Interviewer: How does a small protein grip a surface where hydrophobic side chains lie among charged ones?

Designer: It has to cover the nonpolar parts without stranding charges away from water. That is the problem for this 73-residue minibinder against a CdiI immunity protein domain-containing protein from Flavobacteriales. Every structure and binding outcome here is computed, not measured.

Interviewer: The target sequence is: MKRYRLLTKEELDAVRPEFVRYLASEGLAADDWKEKLAHHPEEVQECLEEFSQRFWEGATSAIKCIEHTPSEGDLWMFQFEETEALLIRCVRRGDDITWSQGGKKFEQEARGQEIFQLLEQGAKPFDPERFKACHEEMKAATSPGR

The starting binder is: NKGLSPRQRSEEEFYQGVKPRFSAAWIDIRRHGTTKEQQIARLAVLAPGLTDKELRVLYEILKRFFGNLPLNQ

Predicted complex (target, then binder):
Amino acid sequence: MKRYRLLTKEELDAVRPEFVRYLASEGLAADDWKEKLAHHPEEVQECLEEFSQRFWEGATSAIKCIEHTPSEGDLWMFQFEETEALLIRCVRRGDDITWSQGGKKFEQEARGQEIFQLLEQGAKPFDPERFKACHEEMKAATSPGR
Amino acid sequence: NKGLSPRQRSEEEFYQGVKPRFSAAWIDIRRHGTTKEQQIARLAVLAPGLTDKELRVLYEILKRFFGNLPLNQ
């Protein structure tokens, strides 16, 4: 699958209970899996690929908002909906705050990939209530003279 | 989805199960301890059979995806 990277061995071992649940949903008991490991390496690889896609998709589905700070005082905040993300950016220098806004559209199936790629770049989950507060702060700062 | 059983596809339970199970685990361990070591000790109860190294990797996964969740859920 091309949406997410494979879980590493260390990651897979750490989420083994979820992998066991995945195998059970495929109708595979522990002995069935041992048989595949011994005799069907291509099926093992496909299974690991599918599990990795589902696992990362499930983990990213919990995330609504993300922050990224590419440099000091430059805060990027994303709010992800099903097919679009709102970006607000806050550049702070002392007491001076400069706001800007952008957006991105994507296919619903790409939402998790967008989030995952940001996390891989060093972005972090961000409290949606704080995003809402920052968004309202931006509106107040840009509304009165318009 | 190719290669998936009808039961798996029709239920989609796997996708919906990861989020609540992992978020609930994260909340539980934070309520049972304020230090990382206390939280990992609780995680060992929730995920029996994992080694200490595996538990520490699991902890970092939970923290990465659920670290901002409020405790009162």

The first round is Phe14→Asp in the binder's first helix, where the ring rests against target Phe51, Arg54 and Phe55. What happens?

Designer: Predicted affinity decreases sharply, and no reliable bound arrangement emerges. A short, charged carboxylate is probably a poor substitute for a ring among aromatic neighbours. The start remains the current lead.

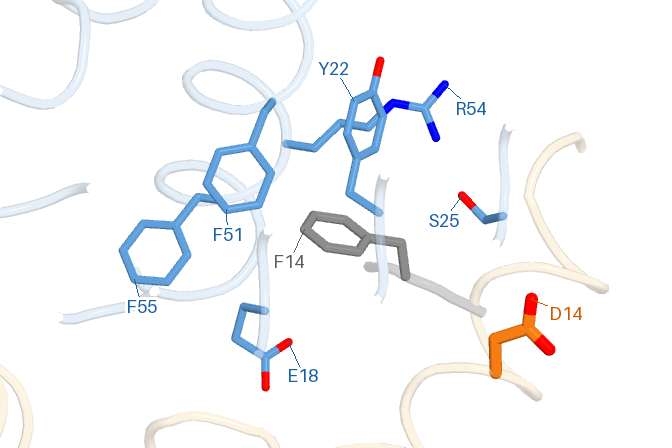
Phe14→Asp overlaid on the earlier pose near target Phe51, Arg54 and Phe55, with the old side chain gray, the new one orange and target residues blue. Here and below, any dashes link polar atoms that lie close in one sampled model; some don't hold up in repeat predictions, and the text doesn't count them.

Interviewer: Binder Phe65, in the third helix, touches target Trp56, Ala59, Thr60, Ile63 and Leu119. What about Phe65→Gln?

Designer: That swap is predicted to destabilize the complex greatly, leaving the binder's placement uncertain. A polar amide presumably cannot cover this broad, mostly nonpolar patch.

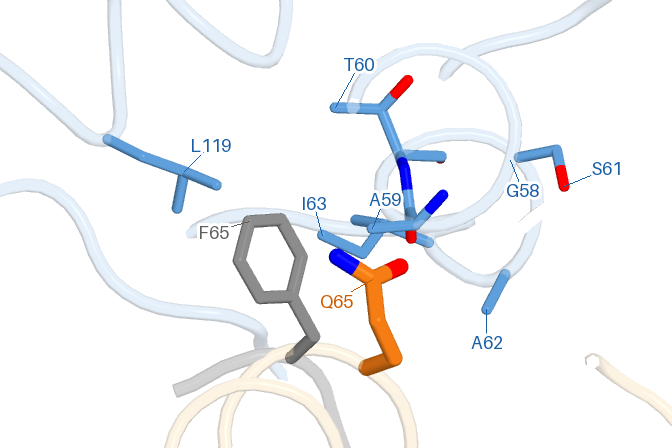
Phe65→Gln overlaid on the earlier pose near target Ala59, Ile63 and Leu119.

Interviewer: And Phe22→Gln, where the binder's first helix meets target Val15, Glu18 and Phe55?

Designer: The variant is expected to be a much weaker binder. It has no dependable docking, plausibly because the ring's fit against the valine and phenylalanine is lost.

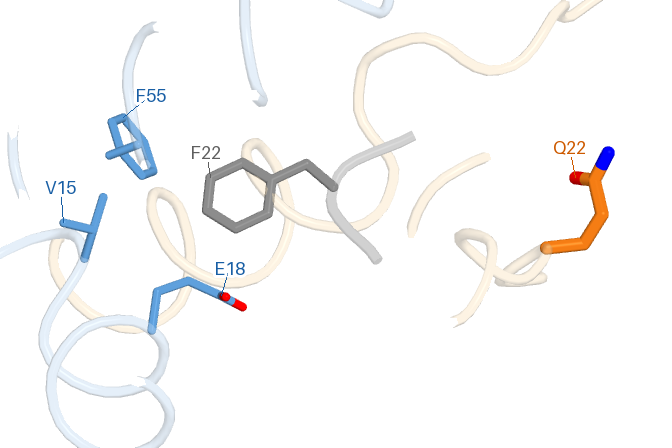
Phe22→Gln overlaid on the earlier pose near target Val15, Glu18 and Phe55.

Interviewer: Given that target Glu18 borders the same ring, what does Phe22→Arg do?

Designer: Predicted affinity again decreases steeply. Without a trustworthy pose, there is no salt bridge to point to. Both swaps suggest that nonpolar bulk matters more here than polar partnering.

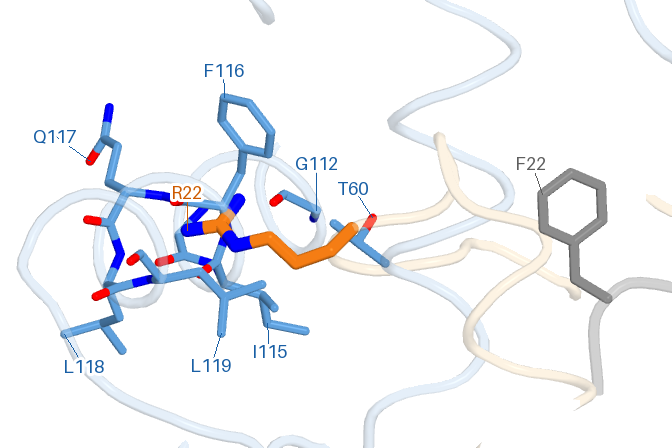
Phe22→Arg overlaid on the earlier pose, with target Thr60, Phe116 and Leu119 drawn.

Interviewer: Binder Leu50 sits in a loop, against target Arg16. How does Leu50→Tyr fare?

Designer: It is predicted to destabilize the complex severely. The new contacts are unclear, but a larger, stiffer ring may not fit where leucine does.

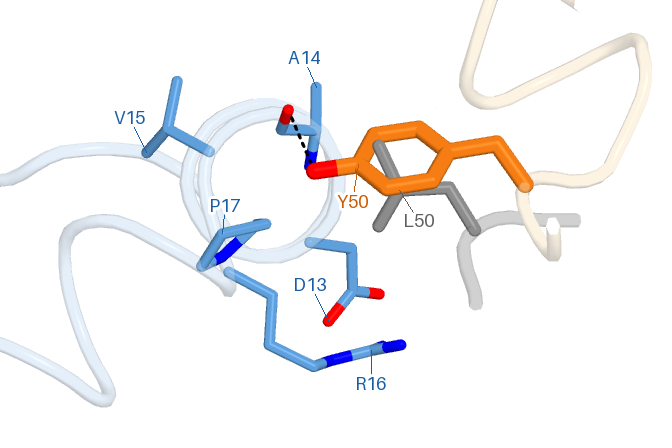
Leu50→Tyr near target Ala14, Arg16 and Pro17.

Interviewer: Binder Arg21, in the first helix, forms a salt bridge with target Glu18 and lies against the target's own Arg21, despite their like charges. What about Arg21→Lys?

Designer: This is expected to be a far weaker binder, with no well-defined placement. Lysine keeps the charge, so arginine's reach or its flat, hydrogen-bonding guanidinium group probably matters.

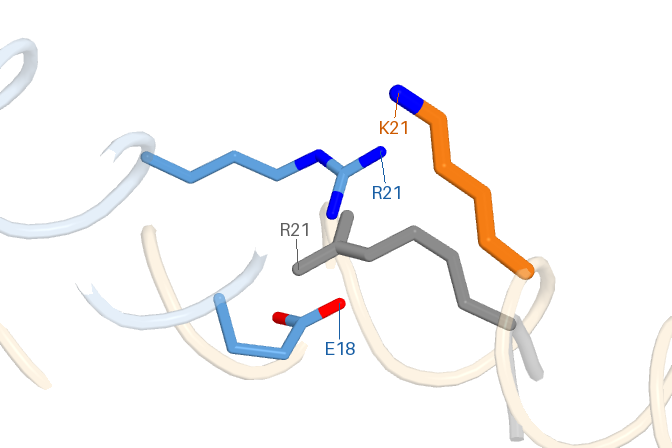
Arg21→Lys overlaid on the earlier pose near target Glu18 and Arg21.

Interviewer: Leu4→Ala/Phe14→Tyr changes a binder loop residue with no consistent contact and the ring beside target Phe51, Arg54 and Phe55. The result?

Designer: Predicted affinity decreases greatly, and the binder finds no convincing position. Burying a hydroxyl could be costly, but the two swaps cannot be separated.

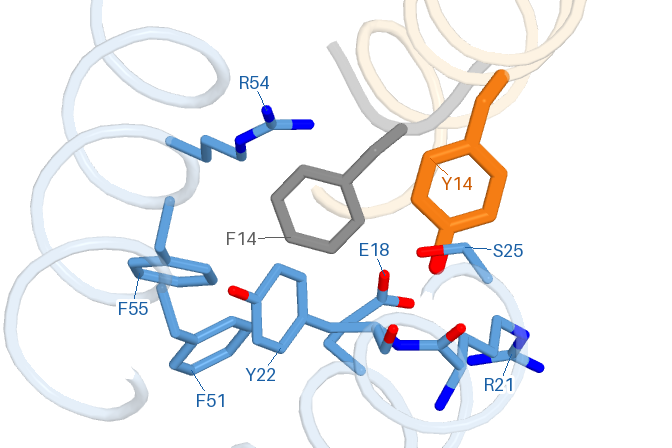
Phe14→Tyr overlaid on the earlier pose near target Tyr22, Phe51 and Phe55.

Interviewer: Binder Tyr15, in the first helix, leans on target Glu57. What follows from Tyr15→Ala?

Designer: Predicted affinity increases greatly, making this the current lead. Alanine only grazes target Arg54 and Gly58, while binder Glu11 gains a salt bridge to target Arg54, though it also nears the like-charged target Glu50. Removing the bulky ring may let the helix settle better.

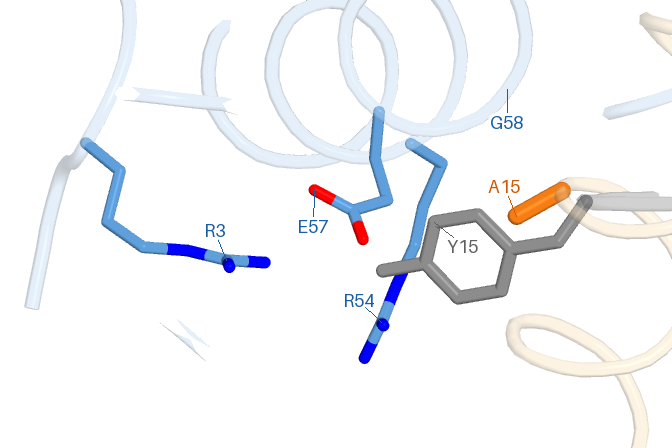
Tyr15→Ala near target Arg54, Glu57 and Gly58.

Interviewer: On that background comes Ser10→Tyr/Val57→Gln. The first-helix serine hydrogen-bonds to the backbone of target Ser25, and the third-helix valine touches target Glu11 and Ala14. What happens?

Designer: The pair is predicted to destabilize the complex heavily and is dropped. No credible pose remains. Trading the serine's hydrogen bond for a bulky ring might be responsible, but neither swap is isolated.

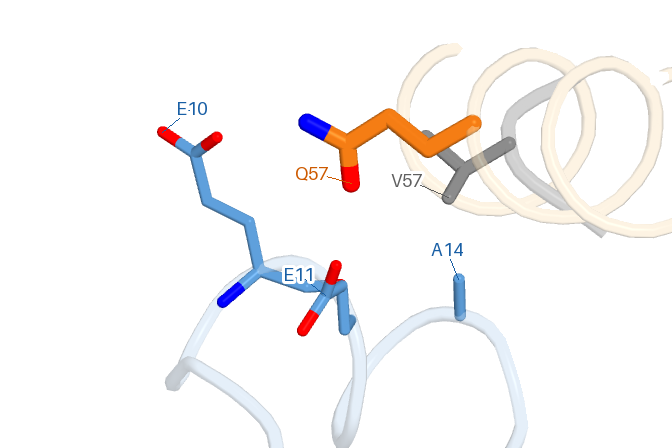
Val57→Gln near target Glu10, Glu11 and Ala14.

Interviewer: Binder loop residue Asn68 touches target Pro125 and hydrogen-bonds to its backbone. What does Asn68→Ala do?

Designer: It is expected to be a stronger binder, and the swap joins Tyr15→Ala in the current lead. Alanine gives up the hydrogen bond but nestles against target Pro125 and Phe126. A methyl group likely suits these rings and is cheaper to remove from water than an amide.

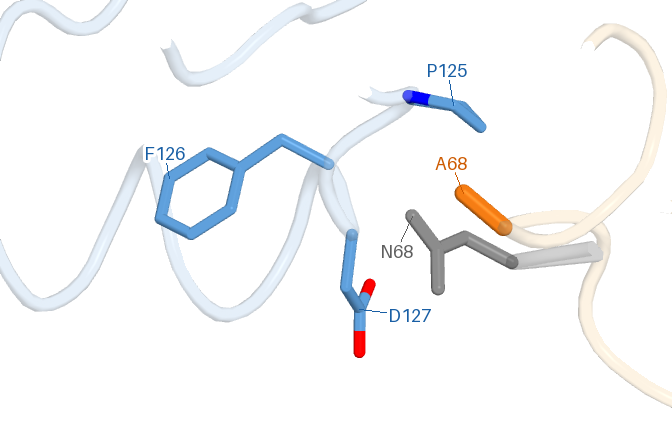
Asn68→Ala near target Pro125, Phe126 and Asp127.

Interviewer: And Asn1→Arg, at the binder's N-terminus, which makes no lasting target contact?

Designer: Predicted affinity is essentially unchanged, so the swap is not kept. Arginine finds no steady partner either, which probably explains it. Elsewhere, binder Leu50 regains contact with target Arg16, without evident benefit.

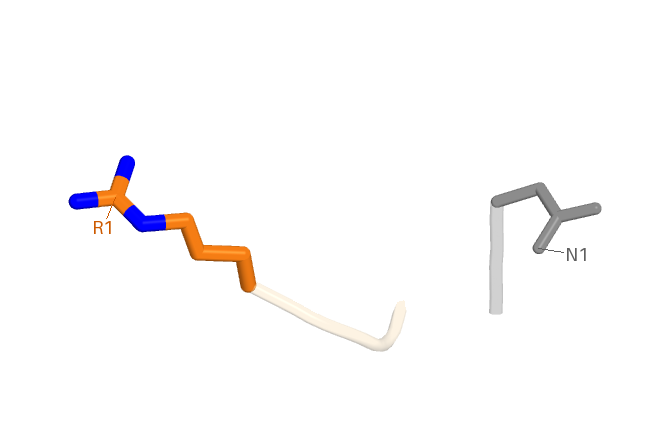
Asn1→Arg with the old binder overlaid on the new pose and no target residue near enough to draw.

Interviewer: Binder Phe65 now touches target Trp56, Ala59, Thr60, Phe116 and Leu119. How does Phe65→His compare?

Designer: Predicted affinity decreases drastically, and the docking becomes unreliable. Histidine is aromatic but smaller and more polar. Together with glutamine, it suggests that this patch needs a large hydrophobic side chain.

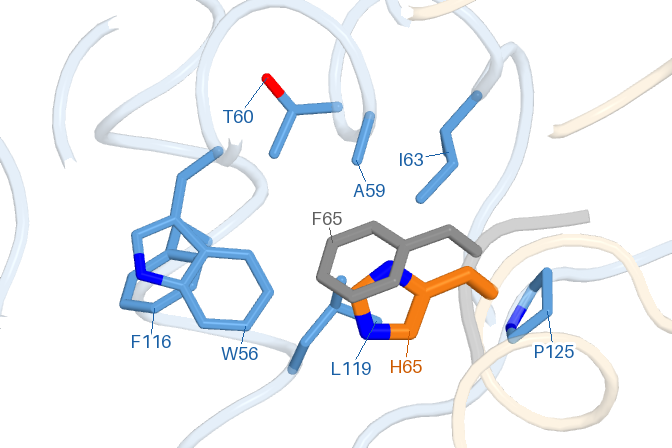
Phe65→His overlaid on the earlier pose near target Trp56, Phe116 and Leu119.

Interviewer: What about Arg21→Ser, at the binder position that meets target Glu18 and Arg21?

Designer: That is expected to be a much weaker binder, with its position unresolved. Serine is short and neutral, so it presumably replaces neither the salt bridge nor the packing.

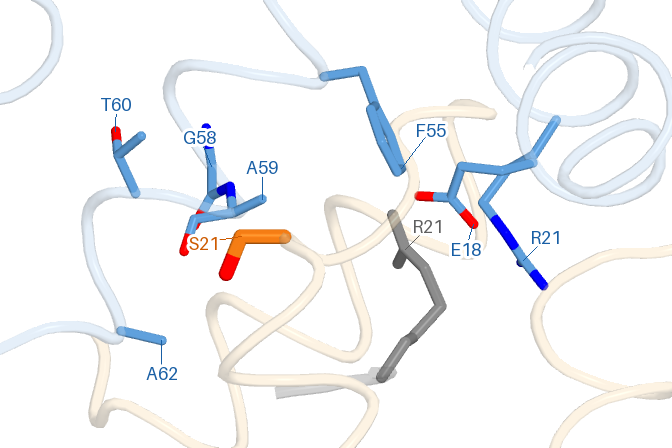
Arg21→Ser overlaid on the earlier pose, with target Glu18, Arg21 and Phe55 drawn.

Interviewer: The next round is Glu11→Arg/Ala47→Tyr. Binder Glu11, in the first helix, pairs with target Arg54 but sits near the acidic target Glu26 and Glu50. Binder Ala47, in a loop, has no regular partner. What changes?

Designer: Together they are predicted to stabilize the complex, and both enter the current lead. The arginine forms salt bridges with target Glu26 and Glu50 while still touching Arg54, and the tyrosine lies against target Pro17. Binder Val18 and Leu50 pick up target Ala59 and Arg16, respectively, while binder Ile61 leaves target Phe55. Turning repulsion into attraction and covering a proline could both help, but neither swap earns the credit alone.

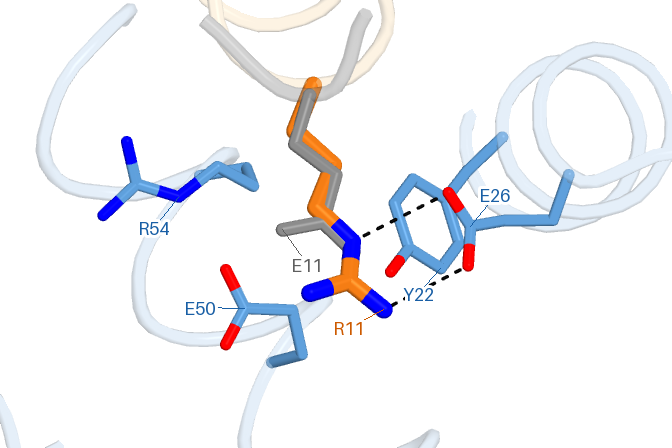
Glu11→Arg near target Glu26, Glu50 and Arg54.

Interviewer: Binder Val18, in the first helix, contacts target Phe55, Gly58 and Ala59. What does Val18→Tyr bring?

Designer: Predicted affinity decreases. Tyrosine reaches target Glu18 and hydrogen-bonds to the backbone of target Phe55 and Ala59, but contacts shift along the helix. Binder Arg7 loses its salt bridge to target Glu26, and binder Ser10 trades its hydrogen bond with target Ser25 for one with Arg54. The larger ring may nudge the helix out of place.

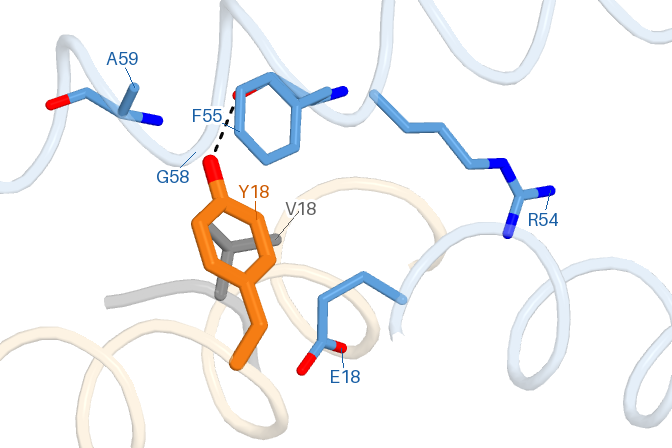
Val18→Tyr near target Glu18, Phe55, Gly58 and Ala59.

Interviewer: Consider Arg21→Tyr/Leu50→Glu. The arginine meets target Glu18 and Arg21, and the leucine rests on target Arg16. How does it go?

Designer: The combination is predicted to destabilize the complex greatly. Tyrosine touches target Glu18 without a salt bridge, and glutamate lies against target Ala14 instead of pairing with Arg16. Binder Gly49 also loses its backbone hydrogen bond to target Arg16, so two anchoring points seem disturbed.

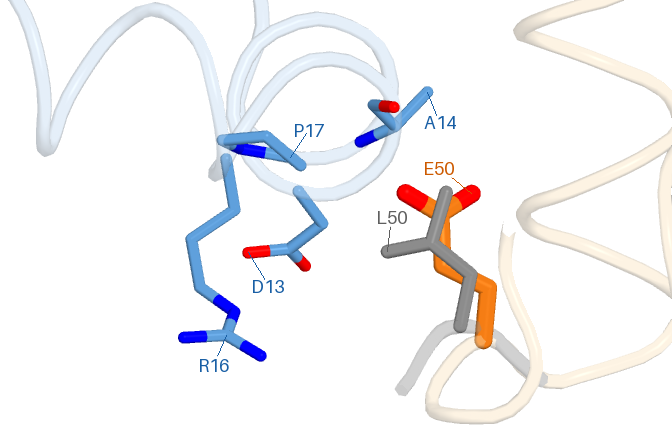
Leu50→Glu near target Asp13, Ala14 and Arg16.

Interviewer: And Arg21→Tyr alone, replacing the same arginine?

Designer: It is expected to be a weaker binder, though less severely so than the pair. The ring touches target Glu18, and binder Phe14 gains a backbone hydrogen bond to target Arg21, which apparently cannot make up for arginine's interactions. The comparison suggests that Leu50→Glu adds its own penalty in the pair.

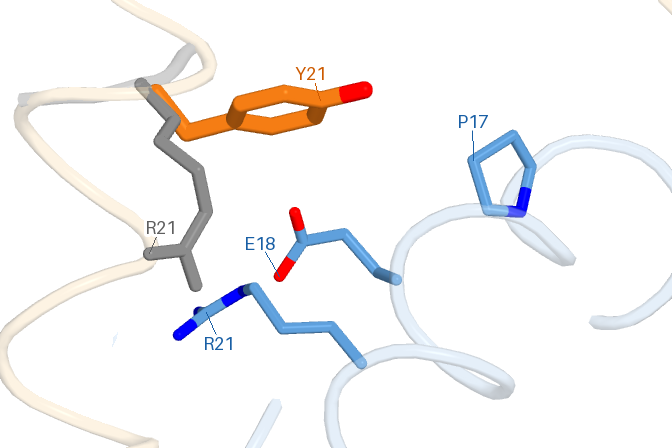
Arg21→Tyr near target Pro17, Glu18 and Arg21.

Interviewer: Binder Val57 now touches just target Ala14. What about Val57→Lys?

Designer: Predicted affinity stays about level, and the current lead keeps valine. Lysine lies along target Glu10, Glu11 and Ala14 without forming a salt bridge, while binder Leu50 slips off target Arg16. The gains and losses may cancel.

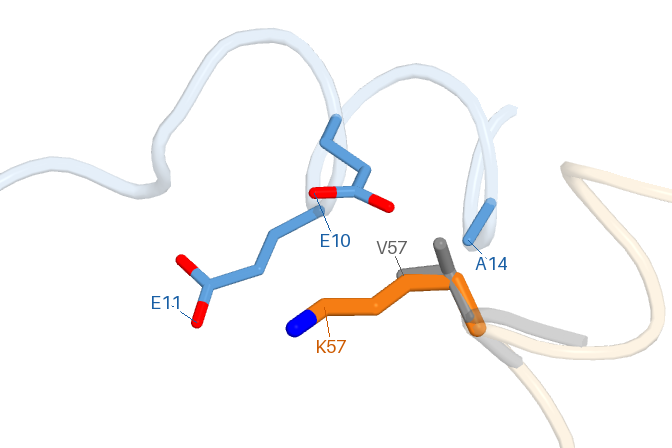
Val57→Lys near target Glu10, Glu11 and Ala14.

Interviewer: Which design comes out best overall?

Designer: The one carrying Glu11→Arg/Tyr15→Ala/Ala47→Tyr/Asn68→Ala. It is expected to be a much stronger binder than the start, and its interface is modelled with confidence. Its sequence is: NKGLSPRQRSREEFAQGVKPRFSAAWIDIRRHGTTKEQQIARLAVLYPGLTDKELRVLYEILKRFFGALPLNQ

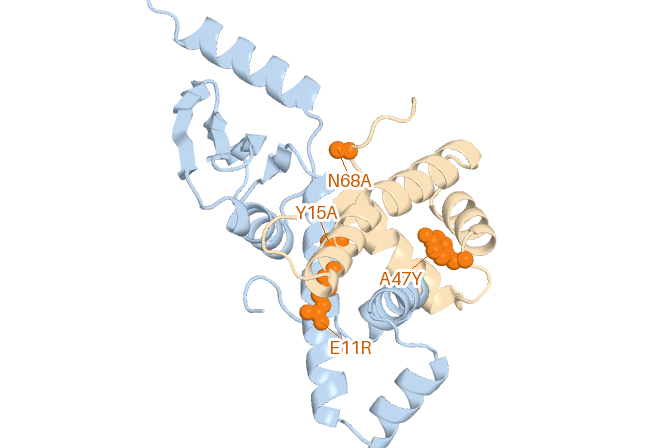
The whole final complex, with the target pale blue, the binder pale orange and side chains that differ from the start as orange spheres.

Interviewer: So what does this target want from a binder?

Designer: The predictions favor a hydrophobic core of three phenylalanines. Binder Phe14 covers target Tyr22 and Phe51, binder Phe22 meets target Val15 and Phe55, and binder Phe65 occupies the patch around target Trp56, Phe116 and Leu119. Beside that core, they favor arginine at binder position 21 for target Glu18, and leucine at 50, whose loop holds target Arg16.

They also favor small side chains at binder positions 15, 18 and 68: alanine, valine and alanine. Binder Arg11, facing target Glu26 and Glu50, and binder Tyr47, on target Pro17, are supported as a pair. Position 1 tolerates arginine and position 57 lysine, with no predicted gain.

The predictions argue against polar or charged replacements for the phenylalanines, tyrosine at 15, 18 or 50, probably an acid at 50, and replacing binder Arg21, even with a lysine of the same charge.